The starting design is a 69-residue minibinder, two helices joined by a loop, with no reliably predicted way of sitting on its target, a zinc-finger transcription factor from Actinomycetes. All structures and effects on binding here are computed, not measured in a laboratory.

Target sequence: MMWLVECPLWDQGLVRPLLTEAGDIVLMCDSCTTVWCGPDDVESESYSQPAGPDWDTGCGSHVKPGTTKWADMDDVRKAGWGELEWHAG

Starting design: SRRARRKRFLLEQKDVLRRQYEDLEEYFEENGIDIDDEDVDGDDSEQFLIFLLKKTANILEKIEELEQQ

Predicted complex (target, then binder):
């Protein structure tokens, strides 16, 4: 599984790419579940905590249960983020 | 400080995280997903949801511990 940076909000959390049903990539901390719309937003206060009924990220994407999964390298490349410094773990 | 901001953020998110956990638990019940069965035969979306539910529960437990200090 891949991650971009340590979560700025939760000790020991890792910010990982998440593939939505619509094919968009968002970033989610694997520990506090905070979502950012893109890599430039992670160190900002521009984030959300999605919850039902729509699981809206505030980015135009929805992370609905049953349709969302962790993204792999092919997914992030399709989104144009293949050049970022991804880490394994 | 950054540490104080993190603690404030976590405490402010407690109600949202609790709602997130409850919504996931209802989804699992409605779809017959066994939370305690980490069977990898489920599709990638179910594996993500099981992971998310467990992480959210751990965070909520830690937040409640911080509140009791």
């Amino acid at each position: 599984m891949m991650w971009l940076v340590e979560c700025p909000l939760w000790d020991q959390g890792l910010v990982r790419p998440l593939l939505t049903e619509a094919g968009d990539i968002v970033l989610m901390c694997d520990s506090c579940t905070t979502v950012w719309c893109g890599p430039d937003d992670v160190e900002s206060e521009s984030y959300s905590q999605p919850a039902g009924p729509d699981w809206d990220t505030g980015c135009g994407s929805h992370v609905k249960p049953g349709t969302t999964k962790w993204a792999d390298m092919d997914d992030v490349r399709k989104a144009g983020w293949g050049e970022l410094e991804w880490h394994a773990g | 400080s950054r540490r104080a901001r993190r603690k404030r953020f976590l405490l402010e998110q407690k109600d949202v995280l609790r709602r997130q956990y409850e919504d996931l638990e209802e989804y699992f019940e409605e779809n017959g997903i066994d939370i305690d069965d980490e069977d990898v035969d489920g599709d990638d979306s179910e594996q993500f949801l099981i992971f998310l539910l467990k992480k959210t529960a751990n965070i909520l437990e830690k937040i409640e511990e911080l509140e009791q200090q």

Each trial mutates the incumbent, the best design so far. Residues belong to the binder unless marked as the target's.

Trial 1. If we make Asp44Asn in the loop and Leu52Glu in helix 2, do we lose predicted affinity? Without a settled pose, neither original residue has assignable contacts.

Prediction: Yes, affinity falls. The variant's placement is also uncertain, so contacts cannot explain the drop.

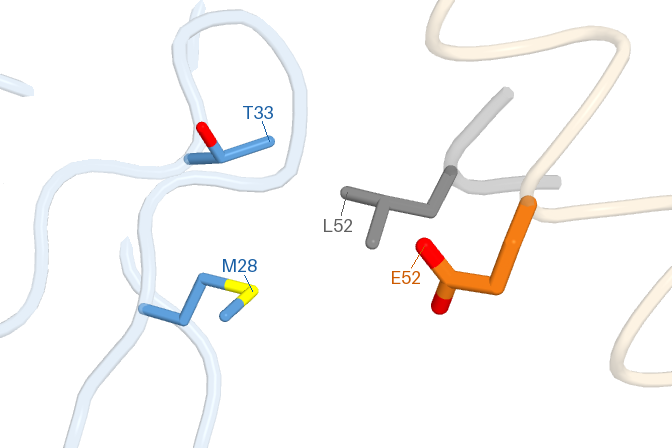
Leu52Glu near target Met28 and Thr33, with the old side chain gray, the new one orange and target residues blue. Dashes in these pictures mark polar contacts in a single prediction; the text counts only contacts that most of the models share.

Trial 2. Do Leu24Pro in helix 1 and Lys55Pro in helix 2 bring a gain in modelled affinity?

Prediction: No, they reduce it. No clear pose emerges, and proline, lacking a backbone amide hydrogen, may disrupt both helices.

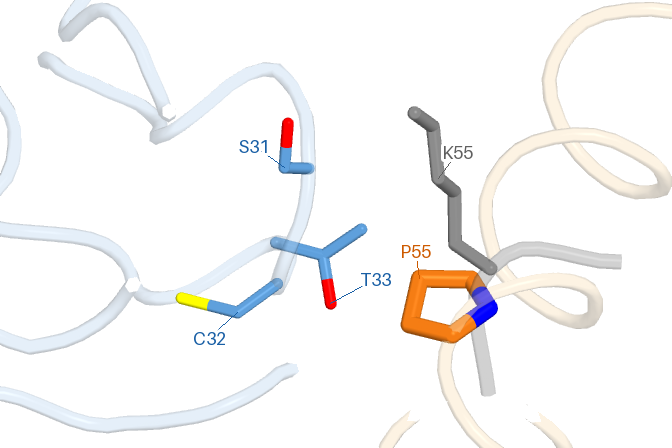
Lys55Pro near target Ser31, Cys32 and Thr33, with the old binder overlaid on the new pose.

Trial 3. Can Phe48Tyr with Lys55Tyr, both in helix 2, be expected to out-bind the incumbent?

Prediction: No, it falls short. The tyrosines find no dependable partners, leaving the cause open.

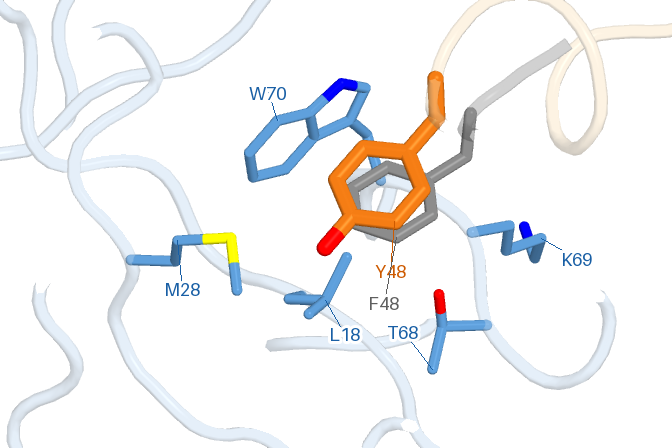
Phe48Tyr beside target Leu18, Met28 and Trp70.

Trial 4. Is a variant with Tyr27Glu in helix 1, plus Phe48Glu and Leu52Ser, worth synthesizing for tighter predicted binding?

Prediction: No, it probably binds worse. Its placement stays unresolved. Making three large side chains smaller and more polar may remove surface needed for folding or docking.

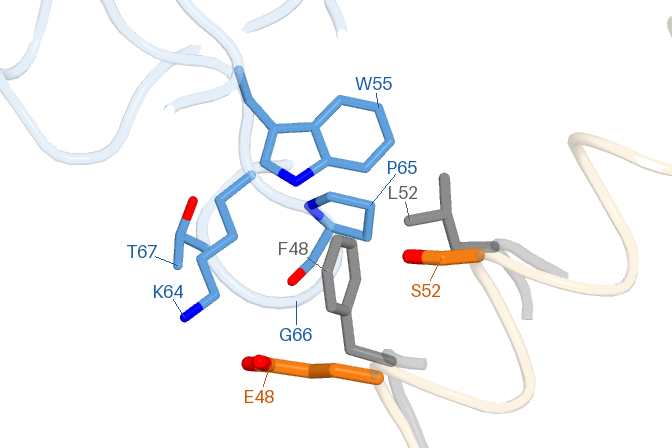
Phe48Glu and Leu52Ser near target Trp55 and Pro65, with the old binder overlaid.

Trial 5. Do Leu24Phe and, in helix 2, Phe51Pro make a stronger predicted binder?

Prediction: No, a weaker one, still without a settled pose. The proline may distort its helix, though its effect is not isolated.

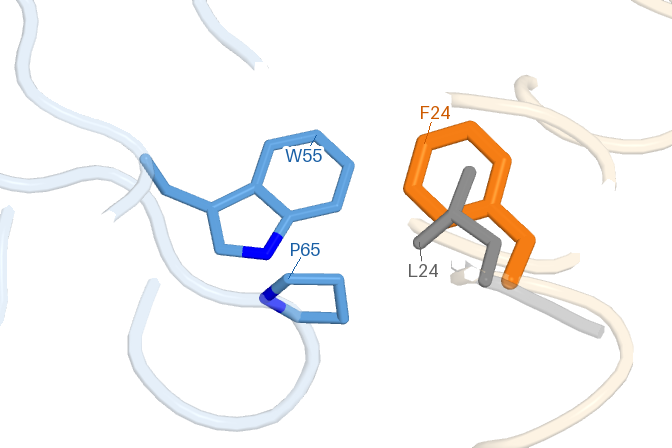
Leu24Phe beside target Trp55 and Pro65.

Trial 6. What happens to computed affinity when Phe48Tyr and Ile59Val enter helix 2?

Prediction: Affinity holds steady, and the incumbent stays. A pose does appear, with Tyr48 against target Leu18, Thr68, Lys69 and Trp70, and Val59 against target Trp10 and Ser31.

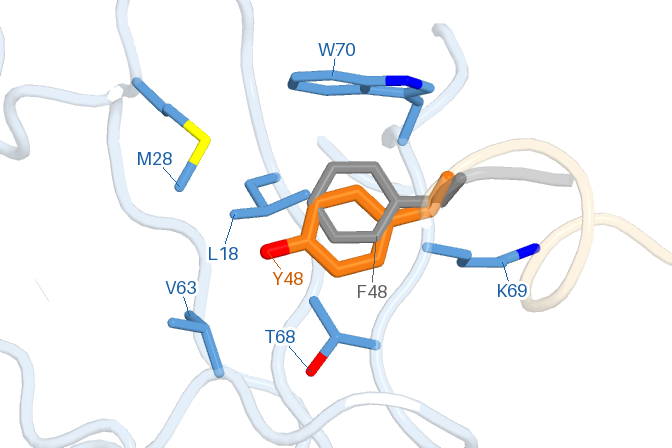
Phe48Tyr among target Leu18, Thr68, Lys69 and Trp70.

Trial 7. If we make Leu10Val in helix 1 and Leu49Val in helix 2, do we lose predicted affinity?

Prediction: No, affinity is kept, but a tie is not carried forward. Val10 meets target Trp10 and Val49 meets target Pro65, suggesting that smaller nonpolar side chains can reach these rings.

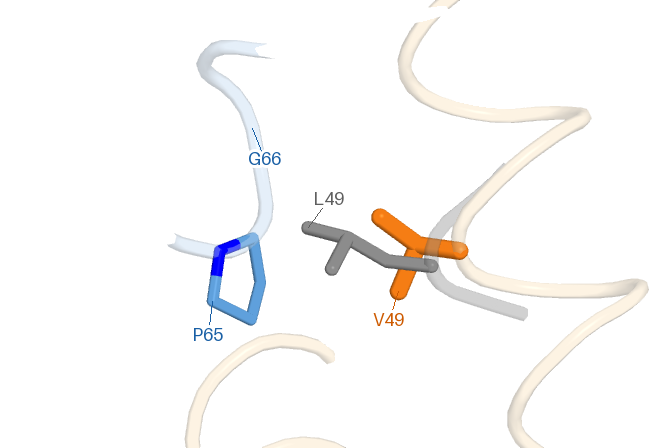
Leu49Val beside target Pro65 and Gly66.

Trial 8. Does Leu17Phe in helix 1, paired with Phe48Tyr, bring a gain in modelled affinity?

Prediction: No, affinity is essentially unchanged. Neither ring can be placed reliably, and the starting design remains the incumbent.

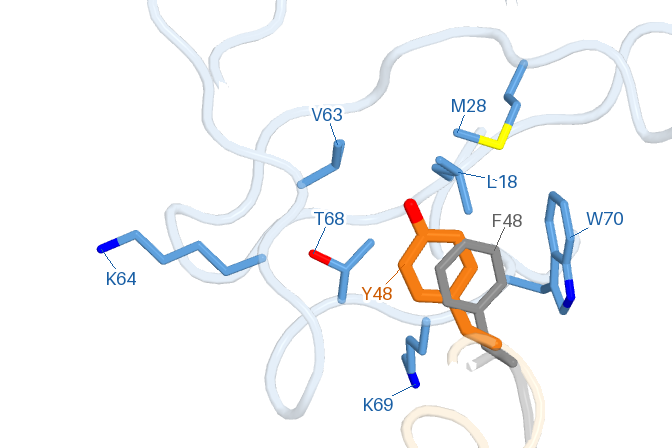
Phe48Tyr near target Leu18, Met28, Val63 and Trp70.

Trial 9. Can Asp23Leu in helix 1, with Phe48Met, be expected to out-bind the incumbent?

Prediction: No, it falls short. The docking is too uncertain to say why.

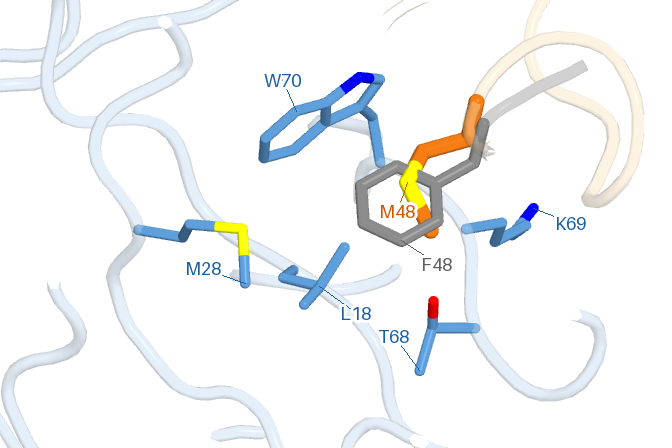
Phe48Met near target Leu18, Met28 and Trp70.

Trial 10. Is a variant with Arg2Gln and Gln20Asn, both in helix 1, worth synthesizing for tighter predicted binding?

Prediction: Yes, likely worth it. The gain is large, and this becomes the incumbent. Gln2 rests on target Leu9 and hydrogen-bonds to the backbone of target Ser44. Asn20 hydrogen-bonds to the backbone of target Pro50 and Gly52 and lies against target Trp55. Its amide, on a side chain one carbon shorter, may sit at a better distance from that target loop, although either mutation could contribute.

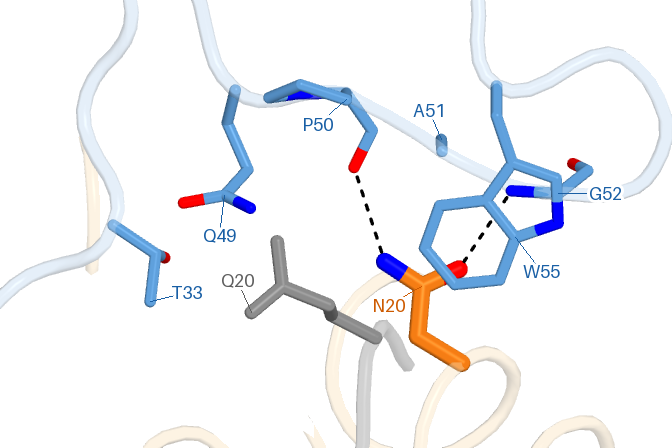
Gln20Asn beside target Pro50, Gly52 and Trp55.

Trial 11. Do Arg6Lys and Leu24Ile in helix 1 make a stronger predicted binder? Arg6 touches target Leu9 and hydrogen-bonds to target Thr34, Gln49 and the Cys32 backbone. Leu24 lies against target Trp55.

Prediction: No, a weaker one. Ile24 still meets target Trp55, but Lys6 only grazes target Asp11, and Leu17 leaves target Gln49. The lost arginine contacts may go uncompensated here, or isoleucine, branched near the backbone, may fit less well.

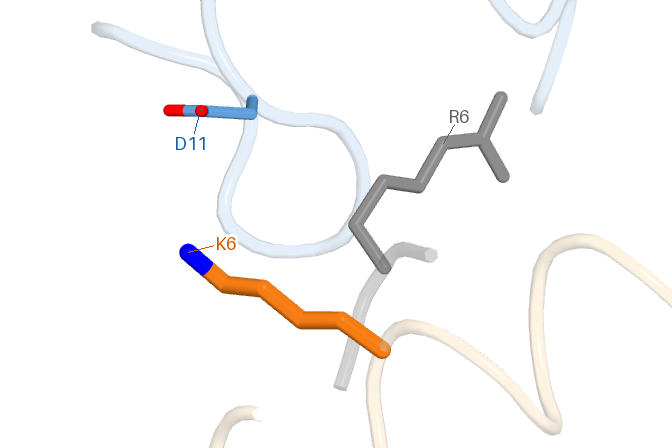
Arg6Lys near target Asp11, with the old binder overlaid.

Trial 12. What happens to computed affinity with Arg6Met and the loop mutations Asp43Glu and Ser45Pro? Arg6 makes the bonds just described, Asp43 has no steady partner, and Ser45 touches target Gly66 and Thr67, hydrogen-bonding to the former's backbone.

Prediction: Affinity holds steady, so the incumbent stays. Met6 lies on target Leu9 and Trp10, Glu43 only brushes the target, and Pro45 meets target Gly66, Thr67 and Lys69. New packing and a salt bridge from Asp41 to target Arg16 may offset the lost hydrogen bonds.

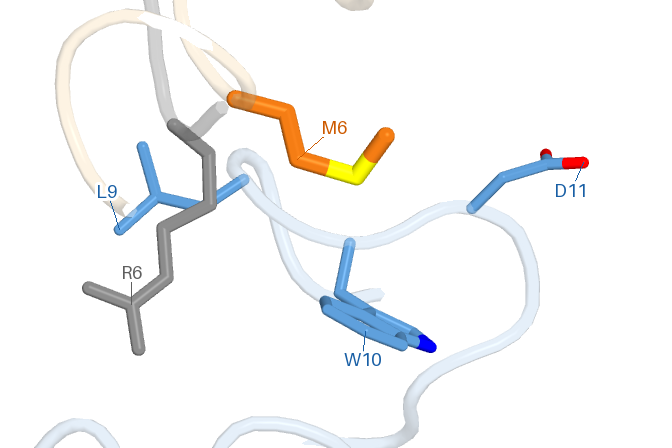
Arg6Met near target Leu9, Trp10 and Asp11, with the old binder overlaid.

Trial 13. If we make Arg5Asp and Phe48Lys, do we lose predicted affinity? Arg5, in helix 1, forms a salt bridge with target Glu45. Phe48 nestles among target Leu18, Met28, Thr68, Lys69 and Trp70.

Prediction: Yes, affinity falls sharply, and the binder no longer has a defined pose. Both mutations are plausible causes: one would face an acid with another acid, and the other would put a charge in a largely nonpolar patch.

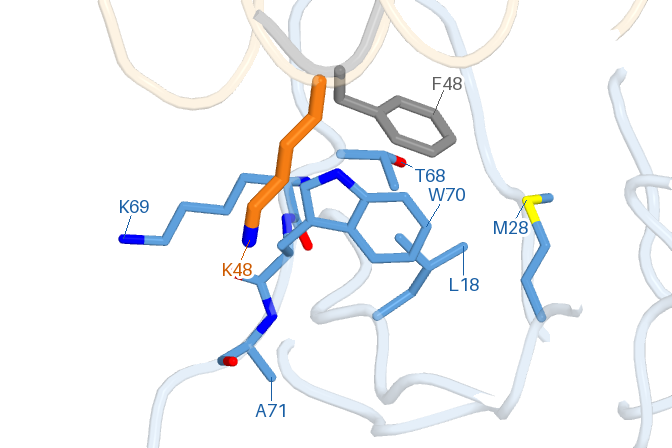
Phe48Lys overlaid on the earlier pose, near target Leu18, Met28 and Trp70.

Trial 14. Do Gln2Arg, Leu17Tyr and Ile59Met bring a gain in modelled affinity? Gln2 contacts target Leu9 and Ser44, Leu17 touches target Gln49, and Ile59 sits on target Cys32 and Thr33.

Prediction: Yes, affinity improves, and all three are carried forward. Tyr17 keeps the packing and adds hydrogen bonds to target Gln49 and the Cys32 backbone, which leucine's side chain cannot make. Flexible Met59 spans target Trp10 and Cys32. Either could explain the gain. The restored Arg2 has no steady contact, suggesting that Asn20 mattered more in trial 10.

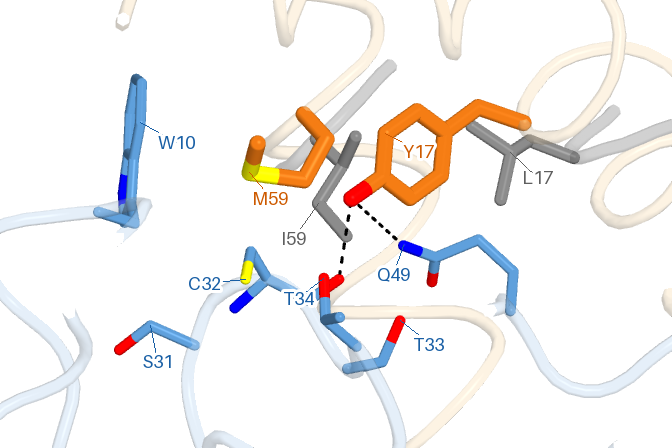
Ile59Met and Leu17Tyr around target Trp10, Cys32 and Gln49.

Trial 15. Can Asp23Tyr with Ser45Pro be expected to out-bind the incumbent? Asp23 touches target Trp55, and Ser45 shares a backbone-to-backbone hydrogen bond with target Gly66.

Prediction: Yes, it can, and it becomes the incumbent. Tyr23 covers target Gly52, Pro53 and Trp55, a surface that probably suits a ring better than a charge. Pro45 keeps the backbone bond and fits against target Gly66, Thr67 and Lys69, perhaps stiffening the binder's loop. It also appeared in the tie of trial 12, so its own share is uncertain.

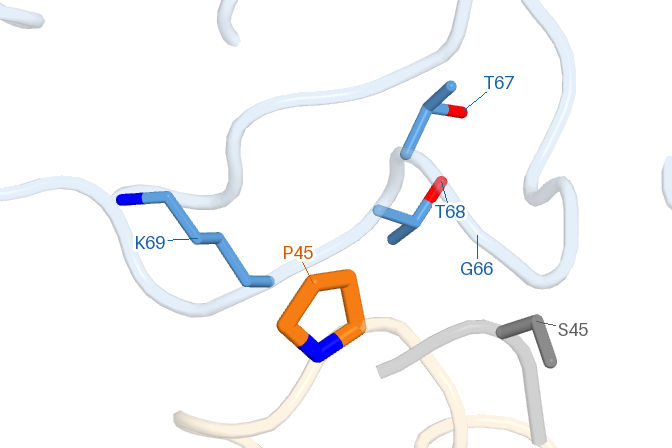
Ser45Pro beside target Gly66, Thr67 and Lys69, with the old binder overlaid.

Trial 16. Is a variant with Gln13Asn and Leu24Met in helix 1 worth synthesizing for tighter predicted binding? Gln13 skims target Tyr47 and Gln49, while Leu24 rests on target Trp55.

Prediction: No, it probably binds worse. Asn13 brushes only target Gln49, and Met24 stays on target Trp55. Neighboring Glu12 loses its hydrogen bond to target Tyr47, which may contribute.

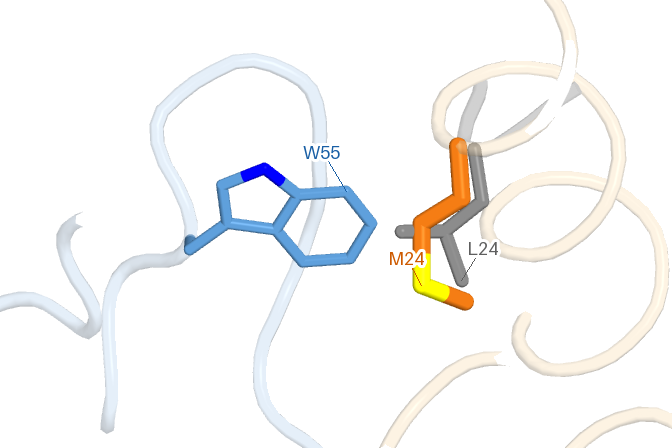
Leu24Met beside target Trp55.

Trial 17. Do Gly42Pro and Leu49Phe make a stronger predicted binder? Gly42, in the loop, hydrogen-bonds to the backbone of target Trp70. Leu49 lies against target Trp55 and Pro65.

Prediction: No, a weaker one. Pro42 keeps the bond and Phe49 additionally reaches target Val63 and Lys64, but Phe48 loses target Met28 and Glu12 its bond to target Tyr47. The added bulk may shift the binder off existing contacts.

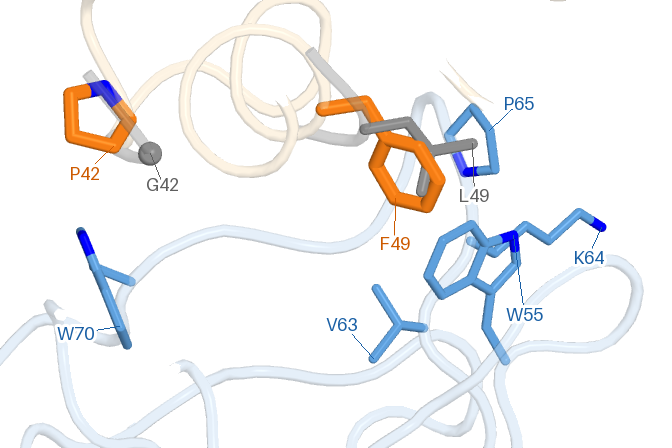
Leu49Phe and Gly42Pro near target Trp55, Pro65 and Trp70.

Trial 18. What happens to computed affinity with Phe48Leu and Leu49Phe? Phe48 now contacts target Leu18, Met28, Val63 and Thr68, and Leu49 still meets target Trp55 and Pro65.

Prediction: Affinity falls steeply. Phe49 adds target Val63, but Leu48 no longer reaches target Leu18 or Met28. The drop exceeds that of trial 17, which shares Leu49Phe, suggesting that leucine underfills the site at position 48.

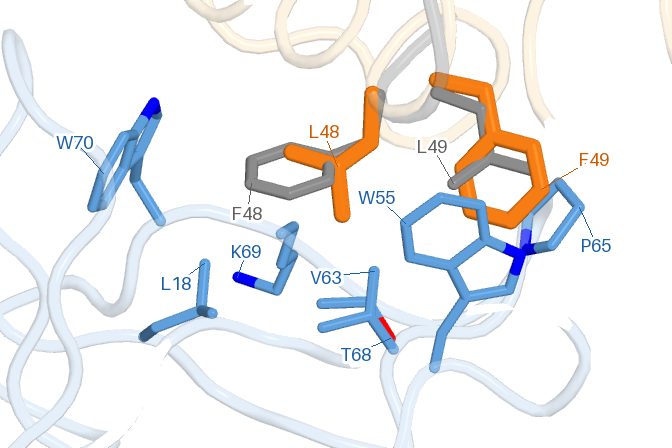
Phe48Leu and Leu49Phe among target Leu18, Trp55, Val63 and Thr68.

Trial 19. If we make Gly42Pro, Glu46Ser and Leu49Phe, do we lose predicted affinity? Gly42 bonds to target Trp70, Glu46 in the loop grazes target Gly66, and Leu49 touches target Trp55 and Pro65.

Prediction: Yes, affinity falls. Phe49 keeps leucine's partners, but Pro42 and Ser46 make no lasting contact, and Glu12 again loses its bond to target Tyr47. The resemblance to trial 17 suggests that one or both shared mutations are responsible.

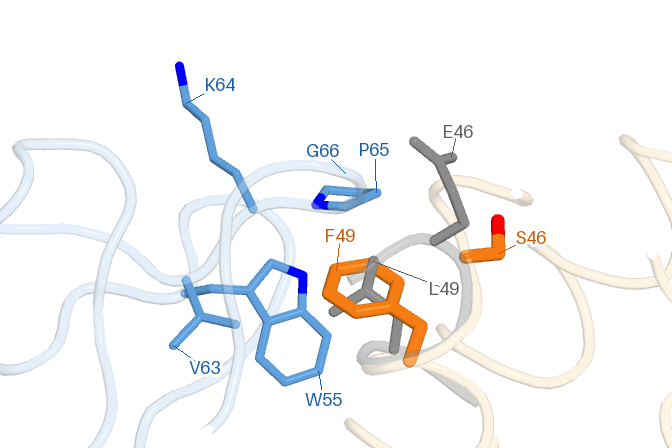
Leu49Phe and Glu46Ser near target Trp55, Pro65 and Gly66.

The best design overall comes from trial 15. It differs from the start by Leu17Tyr, Gln20Asn, Asp23Tyr, Ser45Pro and Ile59Met, has a confidently modelled interface, and is predicted to bind far better.

Final design: SRRARRKRFLLEQKDVYRRNYEYLEEYFEENGIDIDDEDVDGDDPEQFLIFLLKKTANMLEKIEELEQQ

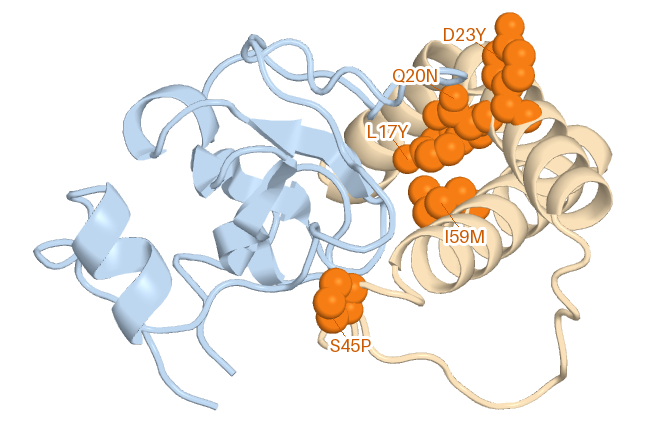
The final complex, with the target pale blue, the binder pale orange and side chains that differ from the start as orange spheres.

The predictions favor a binder that covers the target's tryptophans with nonpolar or aromatic side chains: Tyr23, Leu24, Leu49 and Leu52 around target Trp55, and Leu10 and Met59 on target Trp10. They also favor an aromatic ring at position 48, where phenylalanine reaches target Leu18 and Met28. The preferred polar contacts are a short amide at 20 for the target Pro50 and Gly52 backbone, tyrosine at 17 for target Cys32 and Gln49, and Glu12 for target Tyr47. In the loop, Gly42 and Pro45 pair their backbones with target Trp70 and Gly66.

The predictions disfavor proline within the helices, a charged or nonaromatic residue at 48, phenylalanine at 49, polar residues at 52, and the tested replacements for Leu24 and Gly42. Because every mutation came with others, each of these preferences is an inference.